Side-chain replacements in a minibinder against a CGNR zinc finger protein

The starting design is a 77-residue minibinder with one helix and five strands. Its sheet rests against helices and a loop of the target, a zinc finger CGNR domain-containing protein from Actinomycetes. All structures and binding verdicts here come from computation, not experiment.

Target sequence: MNSVNRTSTALRELRYDAGSLVLNLAATVGRRGAGKTHRVERLADIEALVRWCAGVGIDIAADVDWDSLLTELRDLREASWEVLTAYLHHKPVGLSTVQRIEAWARADVPLPRLVSGRHGPQAHMAALDQAAVCASVTRDLLALLSDSERRNHLRECASDDCRMIYLLAPGARQRRWCSMSRCGNRAKAAAHRARRSETTASP

Starting binder: MSRRERLKEVAERVAEALRRQGFIVGSLQEISKDLIIIQFYPPGENRRSYVVLASLSDNETKITIISPNGEATSFRV

Along the target loop, binder Ser27 hydrogen-bonds to the backbone of Ala62, Gln29 to that of Ala62 and Val64, and Gln39 to that of Ile60. Binder Arg48 and Ser49 meet target Asp59. Over the helices, binder Ile31 and Ile37 rest on target Trp66, Val51 on Val50, Leu53 on Glu47, and Ile66 on Val50 and Arg51. Each step makes replacements in the parent, meaning the best binder so far.

Step 1 changes glutamate 12 to arginine, at a helix position with no lasting target contact. The replacement is predicted to be neutral and is not kept. Arg12 also stays clear of the target, which probably explains why reversing the charge matters little.

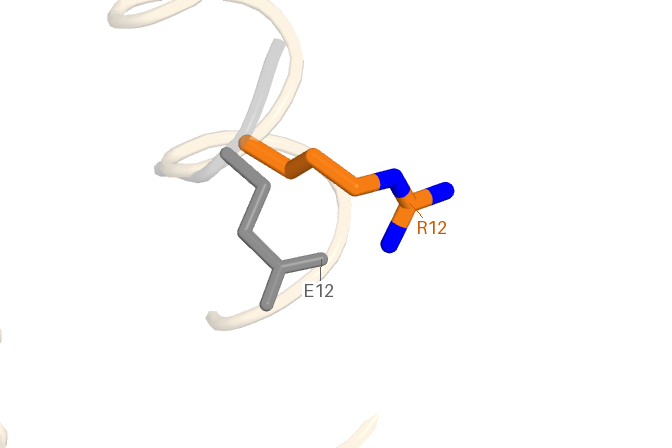
Glutamate 12 to arginine, with the old side chain gray and the new orange; target residues, blue in close-ups, are too distant to appear. Throughout, dashed lines are the polar contacts of just the one model drawn; only those that persist from model to model count as bonds in the text.

Step 2 combines serine 27 to alanine with glutamate 45 to aspartate. Ser27 lies against target Ala62 and bonds to its backbone, while loop residue Glu45 has no regular partner. The variant is expected to be a weaker binder. It cannot be placed reliably on the target, and loss of the serine hydroxyl is a plausible cause.

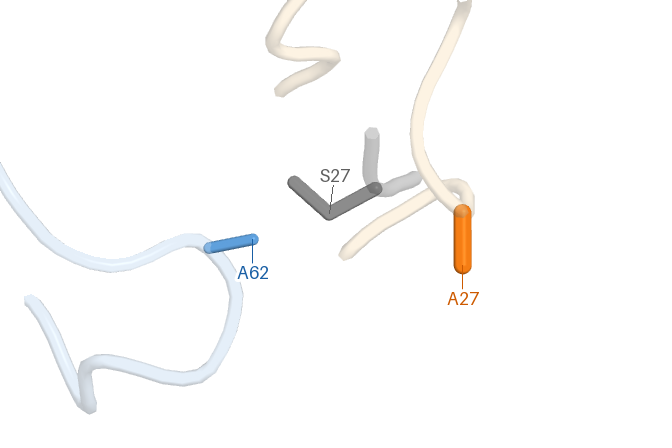
Serine 27 to alanine beside target Ala62, with the variant superimposed on the parent's pose.

In step 3, leucine 53 to lysine accompanies alanine 72 to glutamine. Leu53 rests on target Glu47, and Ala72 grazes target Arg51. The pair is predicted to be deleterious. No dependable binding arrangement emerges, so although lysine might seem a natural partner for Glu47, nothing shows that they pair.

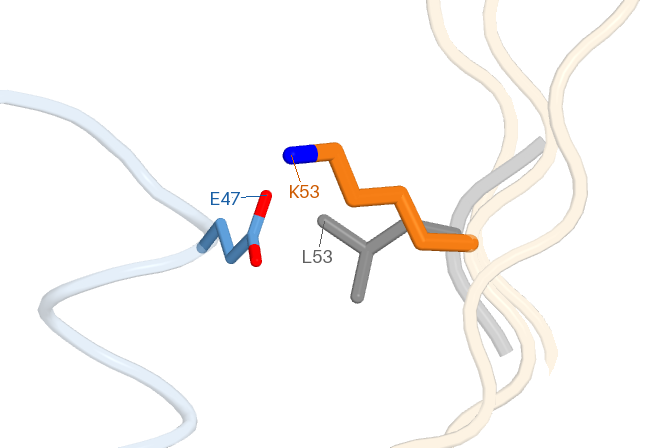
Leucine 53 to lysine near target Glu47, with the variant overlaid on the parent's pose.

Step 4 changes glutamine 29 to arginine and glutamine 39 to arginine. Both glutamines bond to the backbone of the target loop. A weaker binder is expected, and its position is uncertain. An amide can both donate and accept hydrogen bonds, whereas arginine's longer side chain only donates, so it may suit this backbone poorly.

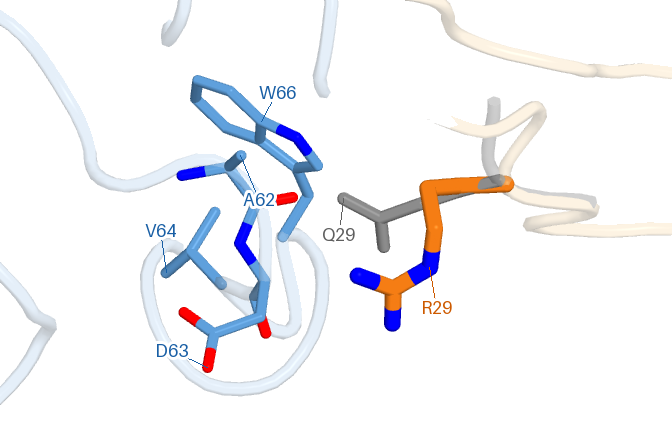
Glutamine 29 to arginine, overlaid on the parent's pose, with target Ala62, Asp63, Val64 and Trp66.

Step 5 makes serine 27 to alanine alone, at the contact with target Ala62. This is predicted to be deleterious. Ala27 holds no stable contact, and binder Gln29 also loses its bond to Ala62. The hydroxyl seems to help align this strand with the loop, and its removal probably contributes to the result of step 2.

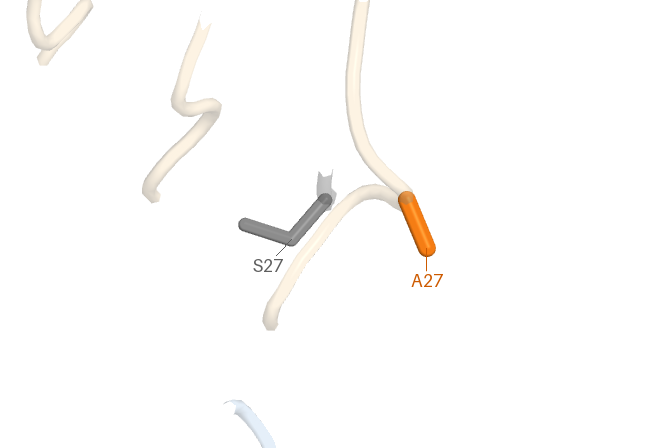
Serine 27 to alanine, with the parent superimposed on the new pose and no target residue near enough to draw.

Step 6 pairs isoleucine 37 to methionine with asparagine 46 to leucine. Ile37 sits against target Trp66, and Asn46 brushes target His124. The result is expected to be a weaker binder. Met37 reaches target Val50 as well as Trp66, and Leu46 skims target Val115 and His124. However, binder Ser27 leaves Ala62 and Gln29 loses its bond to Val64, suggesting that the extra packing does not repay a loosened hold on the loop.

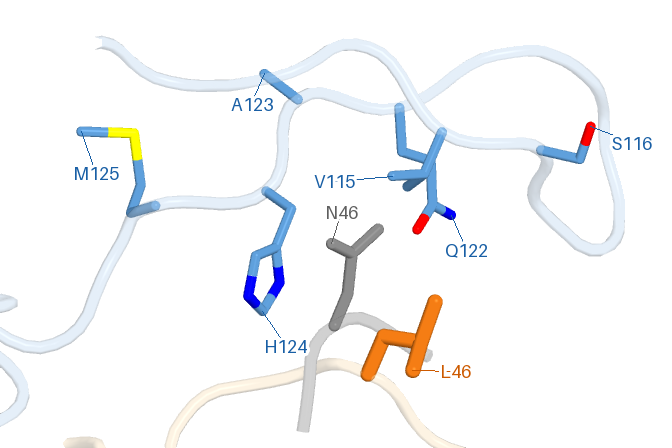
Asparagine 46 to leucine among target Val115, Ser116, Gln122, Ala123, His124 and Met125.

Step 7 changes alanine 72 to threonine, where the binder lightly meets target Arg51. The prediction is neutral, and the parent stays. Thr72 makes the same marginal contact, so its added bulk apparently finds little to do.

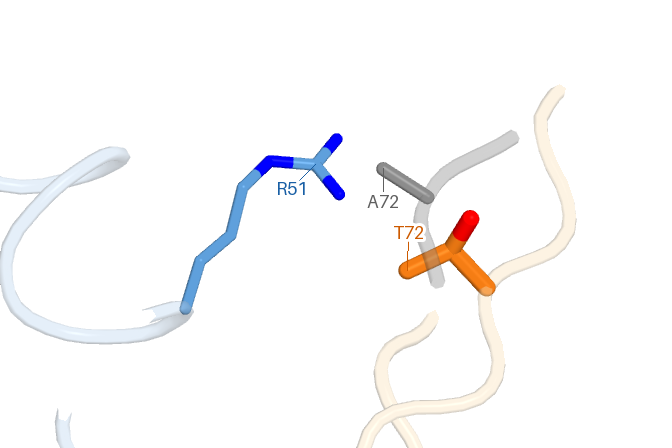
Alanine 72 to threonine beside target Arg51.

Step 8 joins isoleucine 37 to tyrosine with leucine 53 to lysine, at the contacts with target Trp66 and Glu47 respectively. The combination is predicted to be strongly deleterious, with no trustworthy placement. Tyrosine may crowd Trp66, and both variants carrying Lys53 fare poorly, but neither replacement is tested alone.

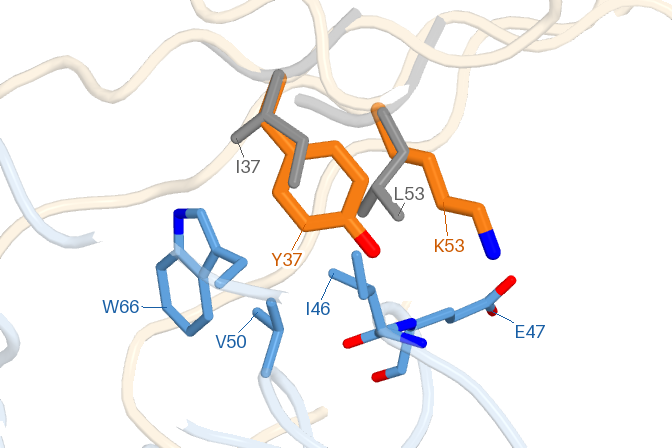
Isoleucine 37 to tyrosine and leucine 53 to lysine, overlaid on the parent's pose, with target Ile46, Glu47, Val50 and Trp66.

Step 9 changes tyrosine 41 to phenylalanine. Tyr41 lies just within reach of target Asp59, Ile60 and Ala62. This variant is expected to bind more weakly. Phe41 keeps no regular contact, and binder Gln29 loses its bond to target Val64. The tyrosine hydroxyl may help seat the neighboring polar contacts.

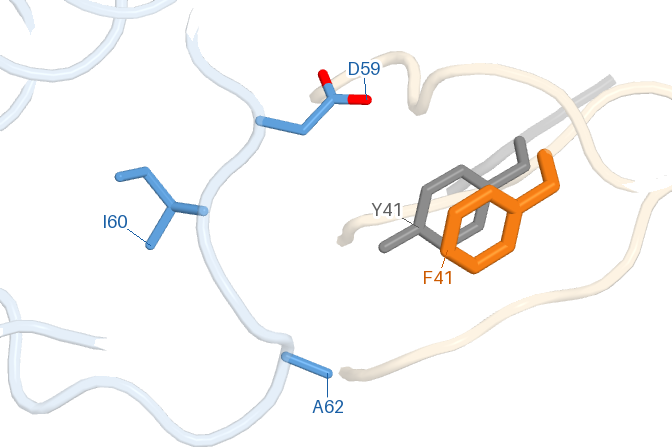
Tyrosine 41 to phenylalanine near target Asp59, Ile60 and Ala62.

Step 10 brings glutamate 9 to arginine together with asparagine 69 to glutamine. Glu9, in the helix, has no consistent target partner, and loop residue Asn69 grazes target Ala54. A much stronger binder is expected, and it becomes the parent. Arg9 remains off the interface, while Gln69 only brushes Ala54 and Gly55. Elsewhere, binder Arg47 gains a salt bridge to target Asp59 and packing against Gly57, and binder Gln29 gains a hydrogen bond to Trp66. Some contacts lapse, including the bond from binder Ser27. The gain may reflect a resettled interface, though neither replacement can be credited separately.

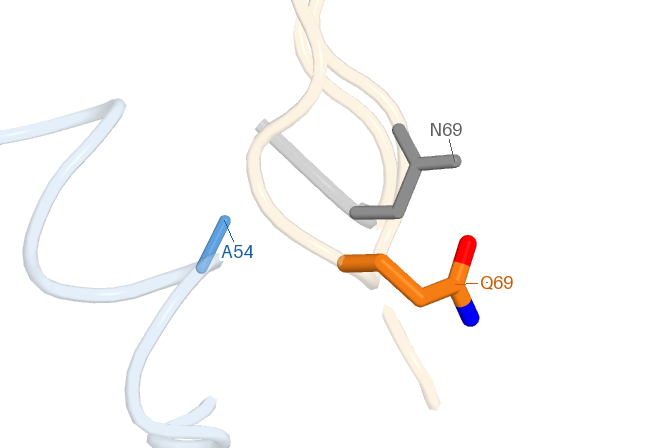
Asparagine 69 to glutamine beside target Ala54.

Step 11 tries arginine 47 to tyrosine with isoleucine 66 to leucine. Arg47 holds target Asp59 and Gly57, while Ile66 covers target Val50 and Arg51. These replacements are predicted to be highly deleterious, leaving the binding geometry unresolved. Tyrosine cannot form the salt bridge, and leucine's different branching may also fit the helix less well.

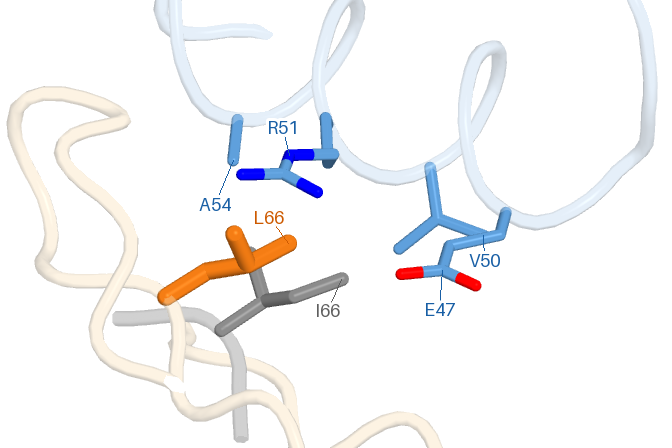
Isoleucine 66 to leucine with target Glu47, Val50, Arg51 and Ala54.

Step 12 changes isoleucine 31 to valine, on the first strand against target Trp66. The replacement is predicted to be beneficial and is carried forward. Val31 only lightly meets target Ile46 and Trp66. The contacts do not explain the gain, though a smaller side chain might let the sheet settle more comfortably.

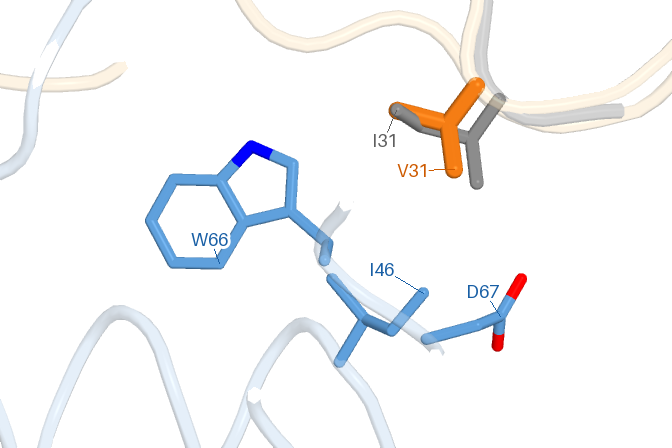
Isoleucine 31 to valine near target Ile46, Trp66 and Asp67.

Step 13 combines glutamine 21 to glutamate with asparagine 46 to proline. Helix residue Gln21 has no lasting contact, but in this parent Asn46 lies against target His124 and bonds to the backbone of Met125. The variant is expected to be a far weaker binder and has no reliable placement. Proline removes the bonding amide and restricts the backbone, which could distort the loop that also carries binder Arg47.

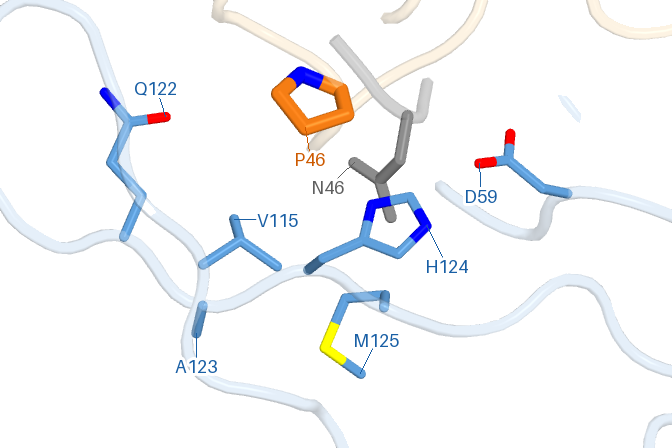
Asparagine 46 to proline with target Asp59, Val115, Gln122, Ala123, His124 and Met125.

Step 14 makes glycine 26 to isoleucine and phenylalanine 75 to tyrosine. Gly26 skims target Ala62, and Phe75, on the fifth strand, has no regular target contact. The pair is predicted to be beneficial, and both enter the parent. Neither new residue steadily engages the target. Binder Arg48 gains a bond to the backbone of target Ile60, while binder Ser27 loses its packing on Ala62 and Asn46 its bond to Met125. The effect is probably indirect, perhaps because isoleucine favors a strand more than glycine does.

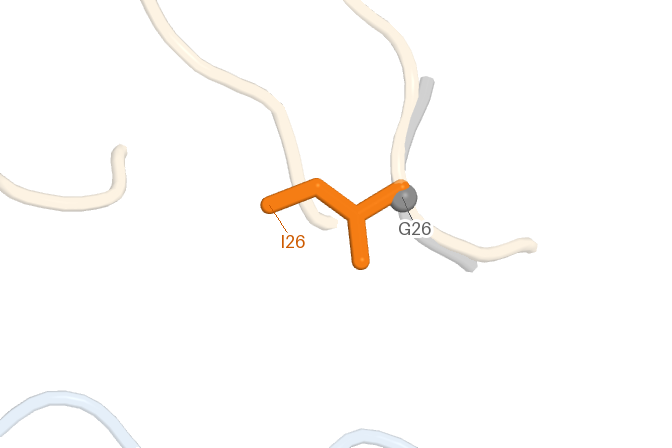
Glycine 26 to isoleucine, with no target residue close enough to show.

Step 15 couples tyrosine 41 to methionine with tyrosine 50 to phenylalanine. Tyr41 now brushes target His124, while Tyr50 lies against target Val50 and Trp66 and bonds to the backbone of Ile60. The expected result is a weaker binder. Met41 has no steady partner. Phe50 keeps the packing and adds target Ala54 but lacks the hydrogen bond, and binder Arg47 loses its salt bridge. The Tyr50 hydroxyl probably matters, although step 9 suggests that replacing Tyr41 may carry its own cost.

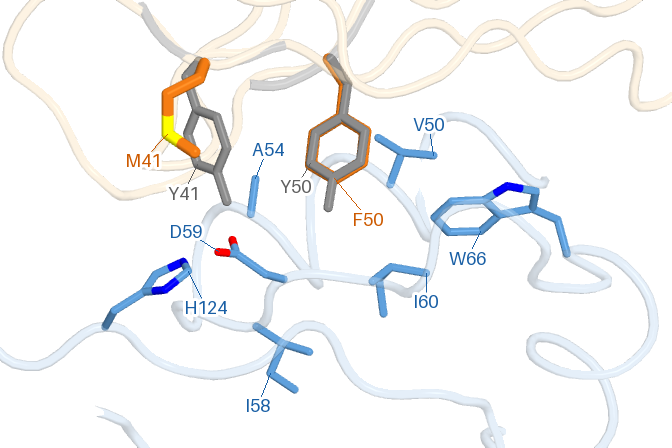
Tyrosine 50 to phenylalanine and tyrosine 41 to methionine, with target Val50, Ala54, Ile58, Asp59, Ile60, Trp66 and His124.

Step 16 changes arginine 47 to histidine and isoleucine 66 to tryptophan. Arg47 bridges to target Asp59, lies along Gly57 and bonds to the backbone of Ala54; Ile66 covers target Val50 and Arg51. The pair is predicted to be strongly deleterious. His47 meets target Met125 and hydrogen-bonds to Asp59 without a salt bridge. Binder Trp66 retains only Arg51, and binder Lys62 and Thr64 lose target Glu47. Both the lost charge pairing and the bulky ring may contribute.

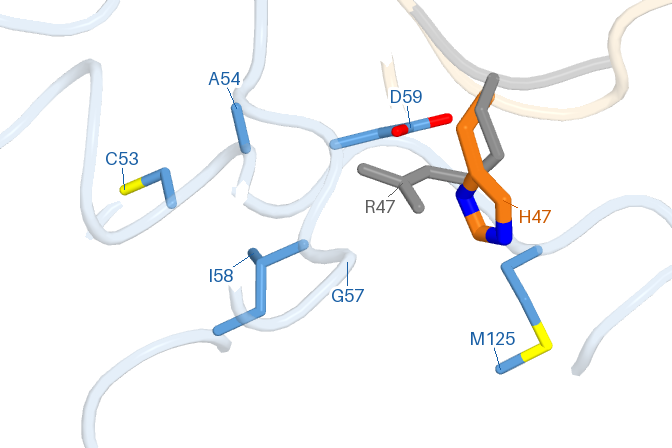
Arginine 47 to histidine among target Cys53, Ala54, Gly57, Ile58, Asp59 and Met125.

The best design is the one from step 14, expected to be a much stronger binder than the start. It carries Arg9, Ile26, Val31, Gln69 and Tyr75, and its interface is modelled with confidence.

Final binder: MSRRERLKRVAERVAEALRRQGFIVISLQEVSKDLIIIQFYPPGENRRSYVVLASLSDNETKITIISPQGEATSYRV

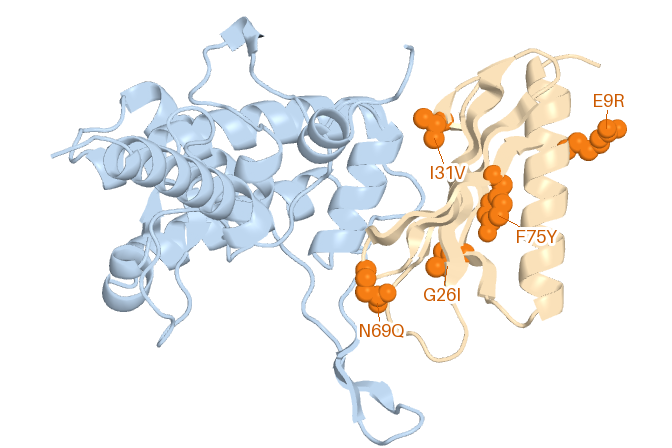
The final complex, with the target pale blue, the binder pale orange and side chains that differ from the start as orange spheres.

The predictions favor a binder that meets the target loop with polar side chains. Arginine at binder position 47 pairs with target Asp59, while binder Gln39, Arg48 and Tyr50 bond to the backbone of Ile60. Binder Gln29 bonds to target Val64 and Trp66, and binder Asn46 reaches the backbone of Ala123 on a nearby target strand.

Against the target helices, the predictions favor mostly modest hydrophobic side chains: binder Val31 and Ile37 on target Trp66, Leu35 on Ile46, and Val52 and Ile66 on Val50. Binder Tyr50 combines ring packing with its hydrogen bond, and binder Lys62 and Thr64 supply a positive charge and a hydroxyl for target Glu47.

The predictions disfavor replacing binder Tyr41 and, in the starting design, removing the Ser27 hydroxyl. On evidence from paired replacements only, they also disfavor losing Arg47 or the Tyr50 hydroxyl, arginines at 29 and 39, large rings at 37 or 66, lysine at 53, and leucine or proline at 46. The favored designs keep the central side chains, trim position 31 slightly, and otherwise vary positions at or beyond the edge of the interface.